The target is a toxin from Actinomycetes, possibly a single domain of it.

Target sequence: MAIEYTESAAKHGLTQPEATHVMLNYRWKVEKFGEPRLPGLPAPDLYIGASPSGQMLEVMSYRQEPRDLVIFHVMPLRTKIRNQALDELERRSNQQ

Starting binder sequence: SDAEFDRAFDAFLERMARRPGLTREEYMRELTAFLNDPPFSISDERIRRRIVSAMRKFYRAEAARRRAQ

Backbone model:
Amino acid sequence: MAIEYTESAAKHGLTQPEATHVMLNYRWKVEKFGEPRLPGLPAPDLYIGASPSGQMLEVMSYRQEPRDLVIFHVMPLRTKIRNQALDELERRSNQQ
Amino acid sequence: SDAEFDRAFDAFLERMARRPGLTREEYMRELTAFLNDPPFSISDERIRRRIVSAMRKFYRAEAARRRAQ
Repeated sequence: MAIEYTESAAKHGLTQPEATHVMLNYRWKVEKFGEPRLPGLPAPDLYIGASPSGQMLEVMSYRQEPRDLVIFHVMPLRTKIRNQALDELERRSNQQ
Repeated sequence: SDAEFDRAFDAFLERMARRPGLTREEYMRELTAFLNDPPFSISDERIRRRIVSAMRKFYRAEAARRRAQ
């Protein structure tokens, strides 16, 4: 698998290993959270969790076939994003 | 395949176990490099769960080593 770590992901000074840690060991994951980055790309997934140092982060990525992963957003967790993610997970749970 | 991943990951874990004093940052850099080379995806839940289990075990052992020193 090739993992792309974009300039937009890096702009907050957070690293690919930190983002990878969150994506592996997330507290919450919301698939298809928001609009595709470009027409024809899949809707991105949101991961929320602690970095190795314990800092809560929000990470967004999408998959490019066949096995590539593009991480395009990594920053400290914002309360608005956490609330939106939890609301969406609750909404999806009620529809099941 | 599952067998292909297991063999590669076992070898990775053996390499990490031979490094005394390995920090969490160093472990995560090596793990990130491992995931970047082989044709494996962390979107596969079996792969992810296996990696997380090993990572948590490493973190516990690393913390115990620091306290003992």

All structures and binding effects described here are computed predictions, and none comes from an experiment.

## Step 1: Phe40 to Met

Mutating binder loop residue Phe40 to Met sharply decreases predicted affinity. Phe40 has no stable contact with the target, yet with Met the binder can no longer be placed reliably. The contacts do not explain the loss, and the starting design remains the parent sequence.

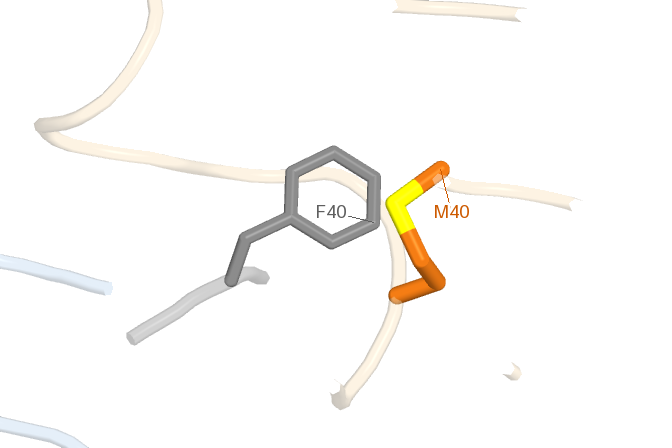
Phe40 to Met, overlaid on the parent pose, with the old side chain gray, the new one orange and no target residue (otherwise blue) near enough to draw. Throughout, dashed lines are the polar contacts of just the one model drawn; some don't hold up in repeat predictions, and the text doesn't count them.

## Step 2: Asp37 to Gln

Computed binding is essentially unchanged by Asp37 to Gln in binder helix 2. Neither side chain makes a lasting contact with the target, which suggests that the negative charge here matters little. Asp37 stays.

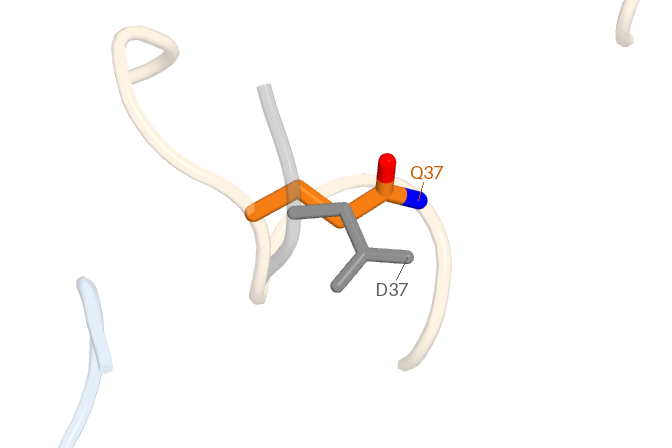
Asp37 to Gln, with no target residue close enough to show.

## Step 3: Phe40 to Ala

With Phe40 to Ala in the binder loop, computed binding goes down steeply. As with Met, the model finds no dependable pose. The aromatic ring may help shape the loop in this parent sequence, although no target contact accounts for the result. The mutation is dropped.

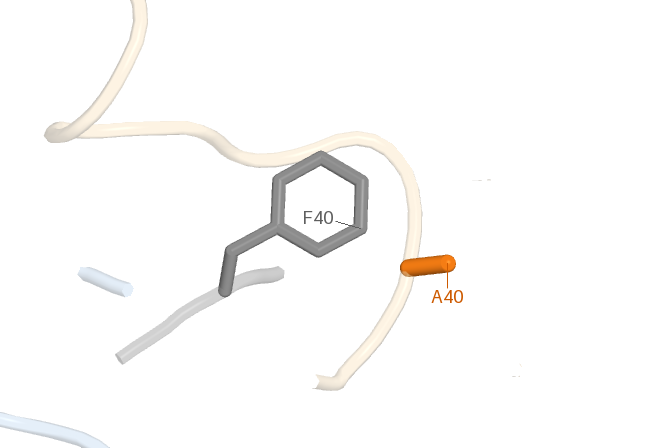
Phe40 to Ala, overlaid on the parent pose, with no target residue in range.

## Step 4: Arg48 to Ile

Arg48 to Ile, in binder helix 3, causes a large decrease in predicted affinity. Arg48 hydrogen bonds to the backbone of target Leu24 and rests against target Leu24 and Tyr26, whereas the variant has no well-defined pose. Ile is hydrophobic but lacks the reach and side-chain hydrogen bond donors of Arg, a likely reason for the loss. Arg48 is retained.

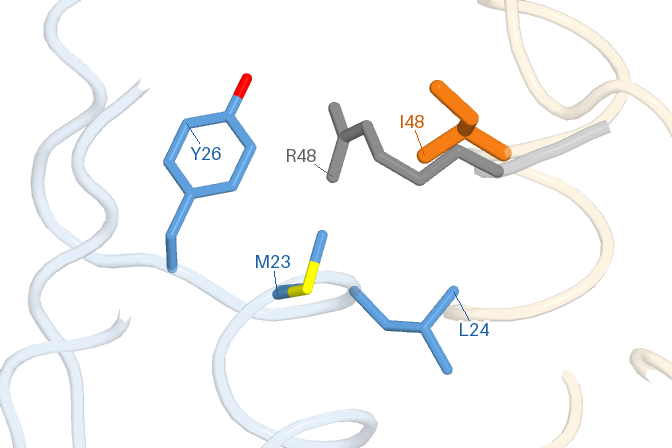
Arg48 to Ile, overlaid on the parent pose, beside target Met23, Leu24 and Tyr26.

## Step 5: Leu35 to Tyr

Predicted affinity decreases greatly when binder Leu35, in helix 2, is mutated to Tyr. Leu35 only grazes target Ile3, Thr20 and Leu24, and with Tyr the binder's placement becomes uncertain. A larger, rigid ring with a polar hydroxyl may fit poorly in this mostly nonpolar space. Leu35 remains.

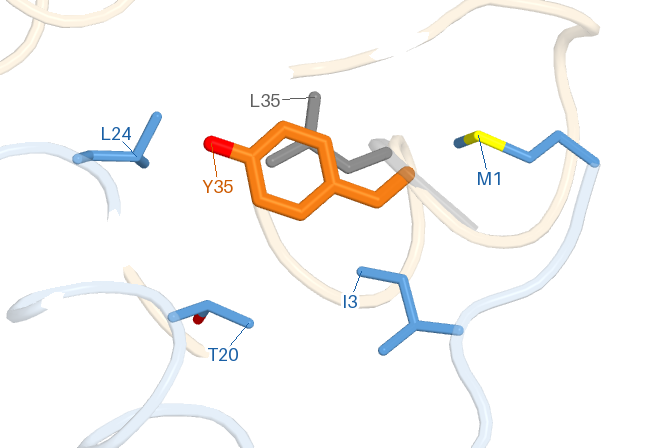
Leu35 to Tyr, with target Met1, Ile3, Thr20 and Leu24.

## Step 6: Arg48 to His

Changing binder Arg48 to His sends computed binding far down. Again no reliable pose emerges. His can donate a hydrogen bond, but it is probably too short to reach the target Leu24 backbone while covering target Tyr26, so polarity alone seems insufficient. The parent sequence is unchanged.

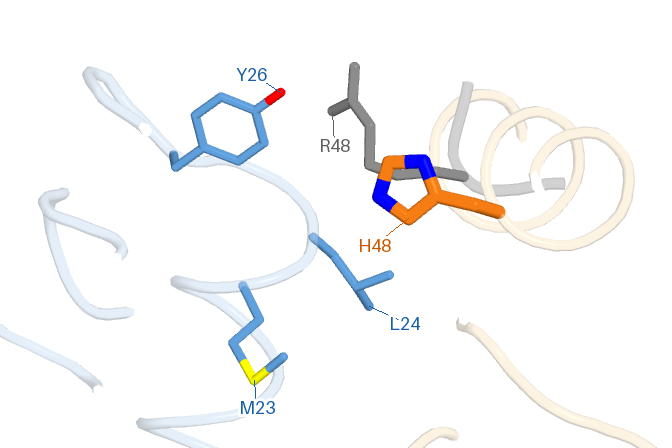
Arg48 to His, near target Met23, Leu24 and Tyr26.

## Step 7: Ile51 to Leu

Computed binding goes down with Ile51 to Leu in binder helix 3. Both isomers sit against target Leu24, so the contacts show no clear cause. The branching of Ile may simply fit that surface more closely, and Ile51 is kept.

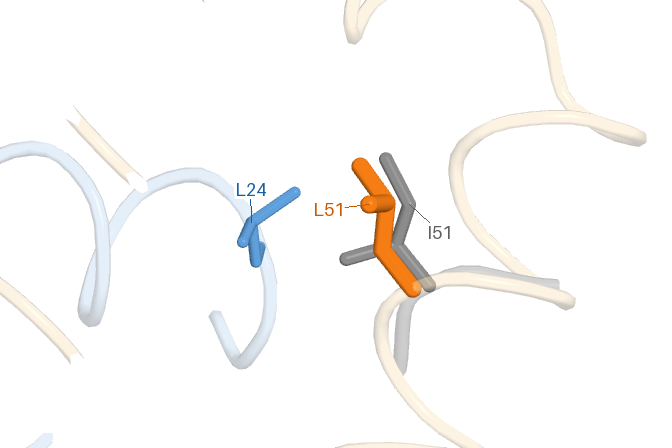
Ile51 to Leu, next to target Leu24.

## Step 8: Arg24 to Phe

The mutation Arg24 to Phe, in binder helix 2, decreases predicted affinity. Arg only brushes target Pro52, while Phe packs against both Pro52 and His21 of the target. However, binder Tyr59 loses its packing against His21. The new ring may gain its contact at the expense of a more useful one, and it is not carried forward.

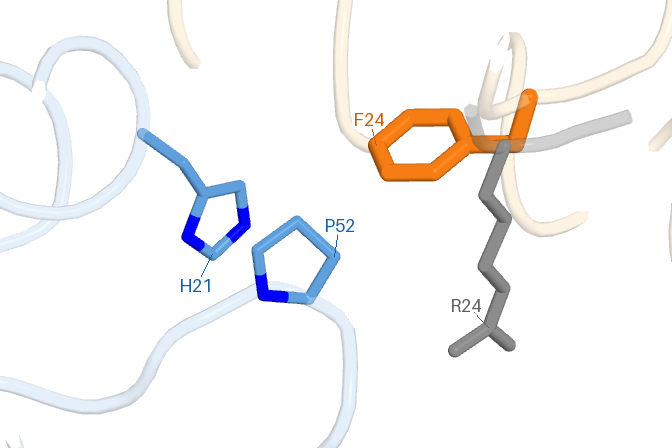
Binder Arg24 to Phe, with target His21 and Pro52.

## Step 9: Ile42 to Val

When binder loop residue Ile42 is shortened to Val, predicted affinity decreases. Ile42 lies against a hydrophobic patch formed by target Met23, Leu24 and Leu69, but Val reaches only Met23. Removing one carbon apparently leaves this patch underfilled, so Ile42 stays.

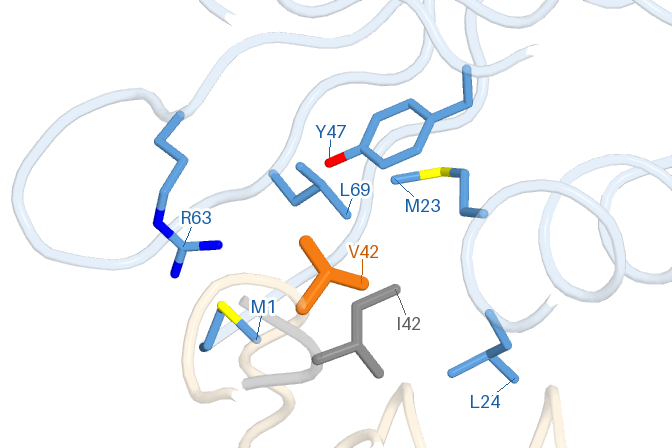
Ile42 to Val, among target Met1, Met23, Leu24, Tyr47, Arg63 and Leu69.

## Step 10: Ser43 to Leu

Ser43 to Leu, in the binder loop, produces a large increase in predicted affinity. Ser makes only marginal contact with target Arg63, whereas Leu packs against it. Although Arg is charged at its tip, its aliphatic stem offers a nonpolar surface, which the larger Leu probably covers. This variant becomes the parent sequence.

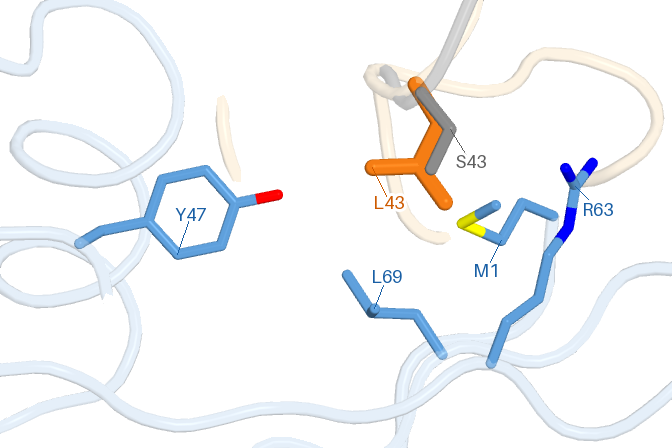
Ser43 to Leu, with target Met1, Tyr47, Arg63 and Leu69.

## Step 11: Phe40 to Met

Made in the Leu43 parent sequence, binder Phe40 to Met leaves computed binding about level. Phe40 now lightly touches target Met1, and Met40 forms a backbone-to-backbone hydrogen bond with that residue. The contrast with step 1 suggests that Leu43 secures the loop enough to make the ring less critical. Phe40 is nevertheless retained, as Met brings no gain.

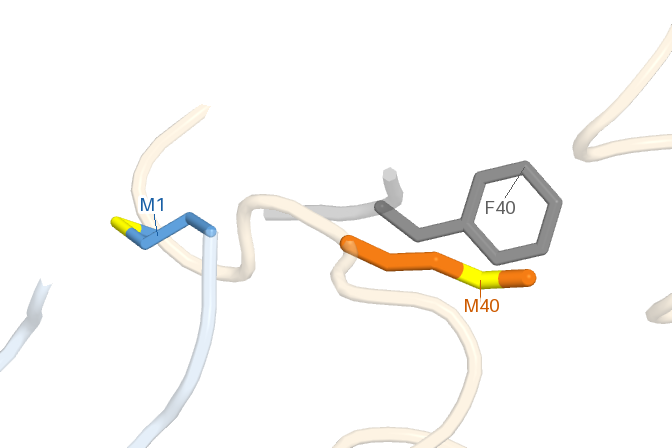
Phe40 to Met, beside target Met1.

## Step 12: Glu14 to Ala

Predicted affinity holds steady after Glu14 to Ala in binder helix 1. Neither residue engages the target persistently, and both are well suited to a helix, consistent with a neutral change. The mutation is not adopted.

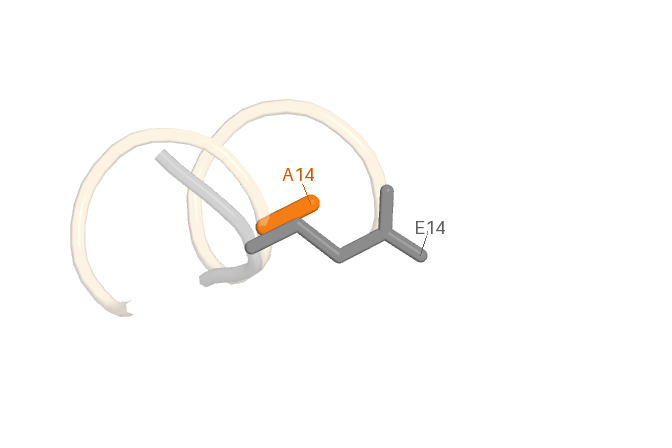
Glu14 to Ala, with no target residue near enough to appear.

## Step 13: Met28 to Ala

Computed binding goes down markedly with Met28 to Ala in binder helix 2. Met28 spans target Thr20, His21 and Pro52, while Ala just skims target Pro17 and Pro52. Binder Met55 also loses its packing against target Leu24, and a new backbone hydrogen bond between binder Pro38 and target Met1 does not compensate. The long side chain seems necessary to fill the space between the helices, so Met28 remains.

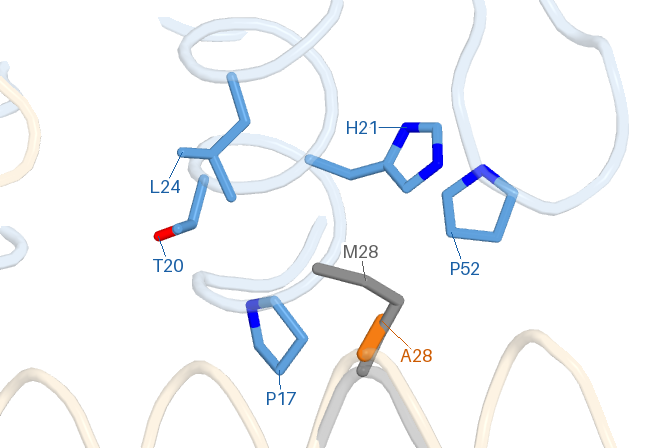
Met28 to Ala, with target Pro17, Thr20, His21, Leu24 and Pro52.

## Step 14: Pro38 to Phe

Mutating binder loop residue Pro38 to Phe increases predicted affinity. Pro38 has a faint contact with target Met1, and Phe38 has no stable target contact at all. Its neighbors gain instead: binder Pro39 now packs against target Met1 and Ala2, and binder Phe40 against target Arg63. The benefit therefore looks indirect, perhaps because removing the backbone constraint of proline lets the loop settle onto the target. Phe38 joins Leu43 in the parent sequence.

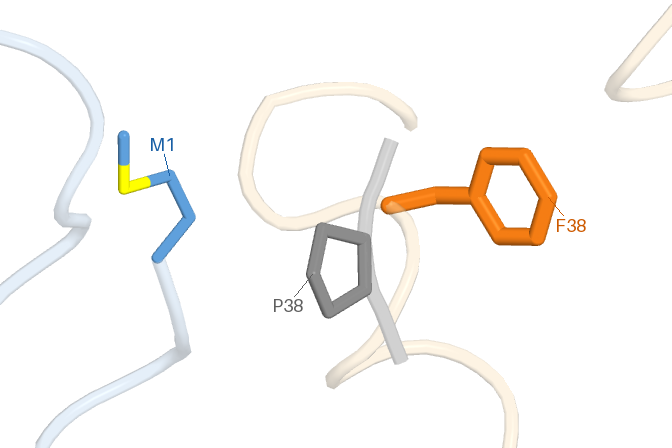
Pro38 to Phe, near target Met1.

## Step 15: Met55 to Gln

With Met55 to Gln in binder helix 3, computed binding goes up. Met55 packs against target His21 and Leu24, whereas Gln hydrogen bonds to target Asn25. Binder Val52 also loses its packing against Asn25, as does binder Tyr59 against His21. A polar partner for the Asn25 amide appears to outweigh these losses, and Gln55 enters the parent sequence.

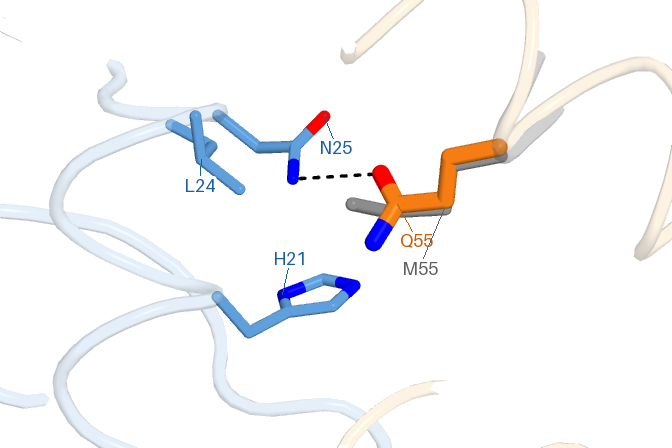
Met55 to Gln, with target His21, Leu24 and Asn25.

## Step 16: Arg48 to Ala

Predicted affinity decreases sharply for binder Arg48 to Ala. Ala retains only a glancing contact with target Leu24, giving up both the hydrogen bond to its backbone and the packing against target Tyr26. Together with the Ile and His results, this suggests that the position needs both length and a hydrogen bond donor. Arg48 is kept.

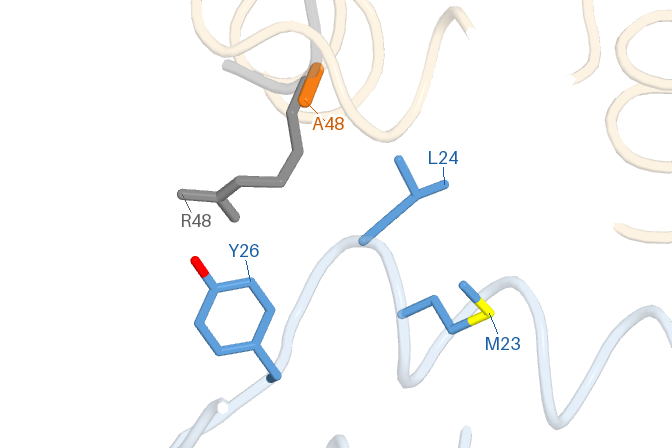
Arg48 to Ala, beside target Met23, Leu24 and Tyr26.

## Final design and interface preferences

The best design combines Ser43 to Leu, Pro38 to Phe and Met55 to Gln. Its predicted affinity is far higher than that of the starting binder, and its interface is modelled with confidence.

Final binder sequence: SDAEFDRAFDAFLERMARRPGLTREEYMRELTAFLNDFPFSILDERIRRRIVSAQRKFYRAEAARRRAQ

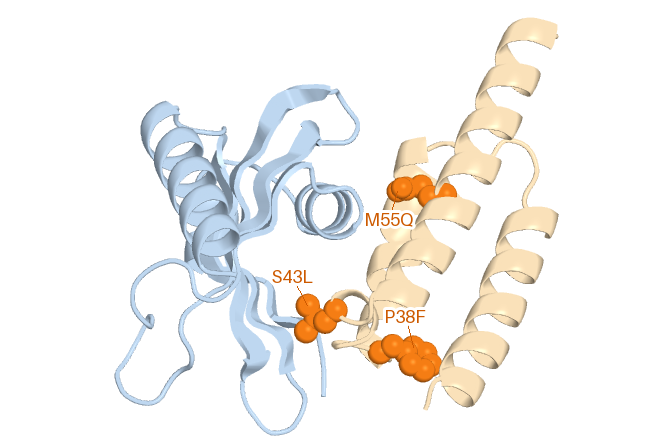
The final complex, with the target pale blue, the binder pale orange and the side chains that differ from the start as orange spheres.

The predictions favor close hydrophobic packing around target Leu24, supplied by binder Ile42, Ile51 and Val52, with Ile42 also covering target Met23 and Leu69. They favor Arg at binder position 48, where one long side chain combines packing with a hydrogen bond to the target backbone. Nearby, polar target residues suit polar partners: binder Gln55 bonds to target Asn25, and binder Tyr59 to target His21.

In binder helix 2, a long nonpolar side chain at position 28 is preferred against target Thr20 and His21. Binder Thr32 against target Gln16 and Pro17, and binder Asn36 bonding to the target Ile3 backbone, also contribute contacts but are untested. In the loop, the predictions favor Leu over Ser at binder position 43 and Phe over Pro at 38. In the final model, binder Pro39 covers target Met1 and Ala2, and binder Phe40 lies against target Arg63, Arg67, Asp68 and Leu69.

The changes to avoid, according to the predictions, are shortening binder residues 28, 42 or 48, introducing Phe at 24 or Tyr at 35, and exchanging Ile51 for Leu. Replacing binder Phe40 is risky, since Met is tolerated only with Leu43 present.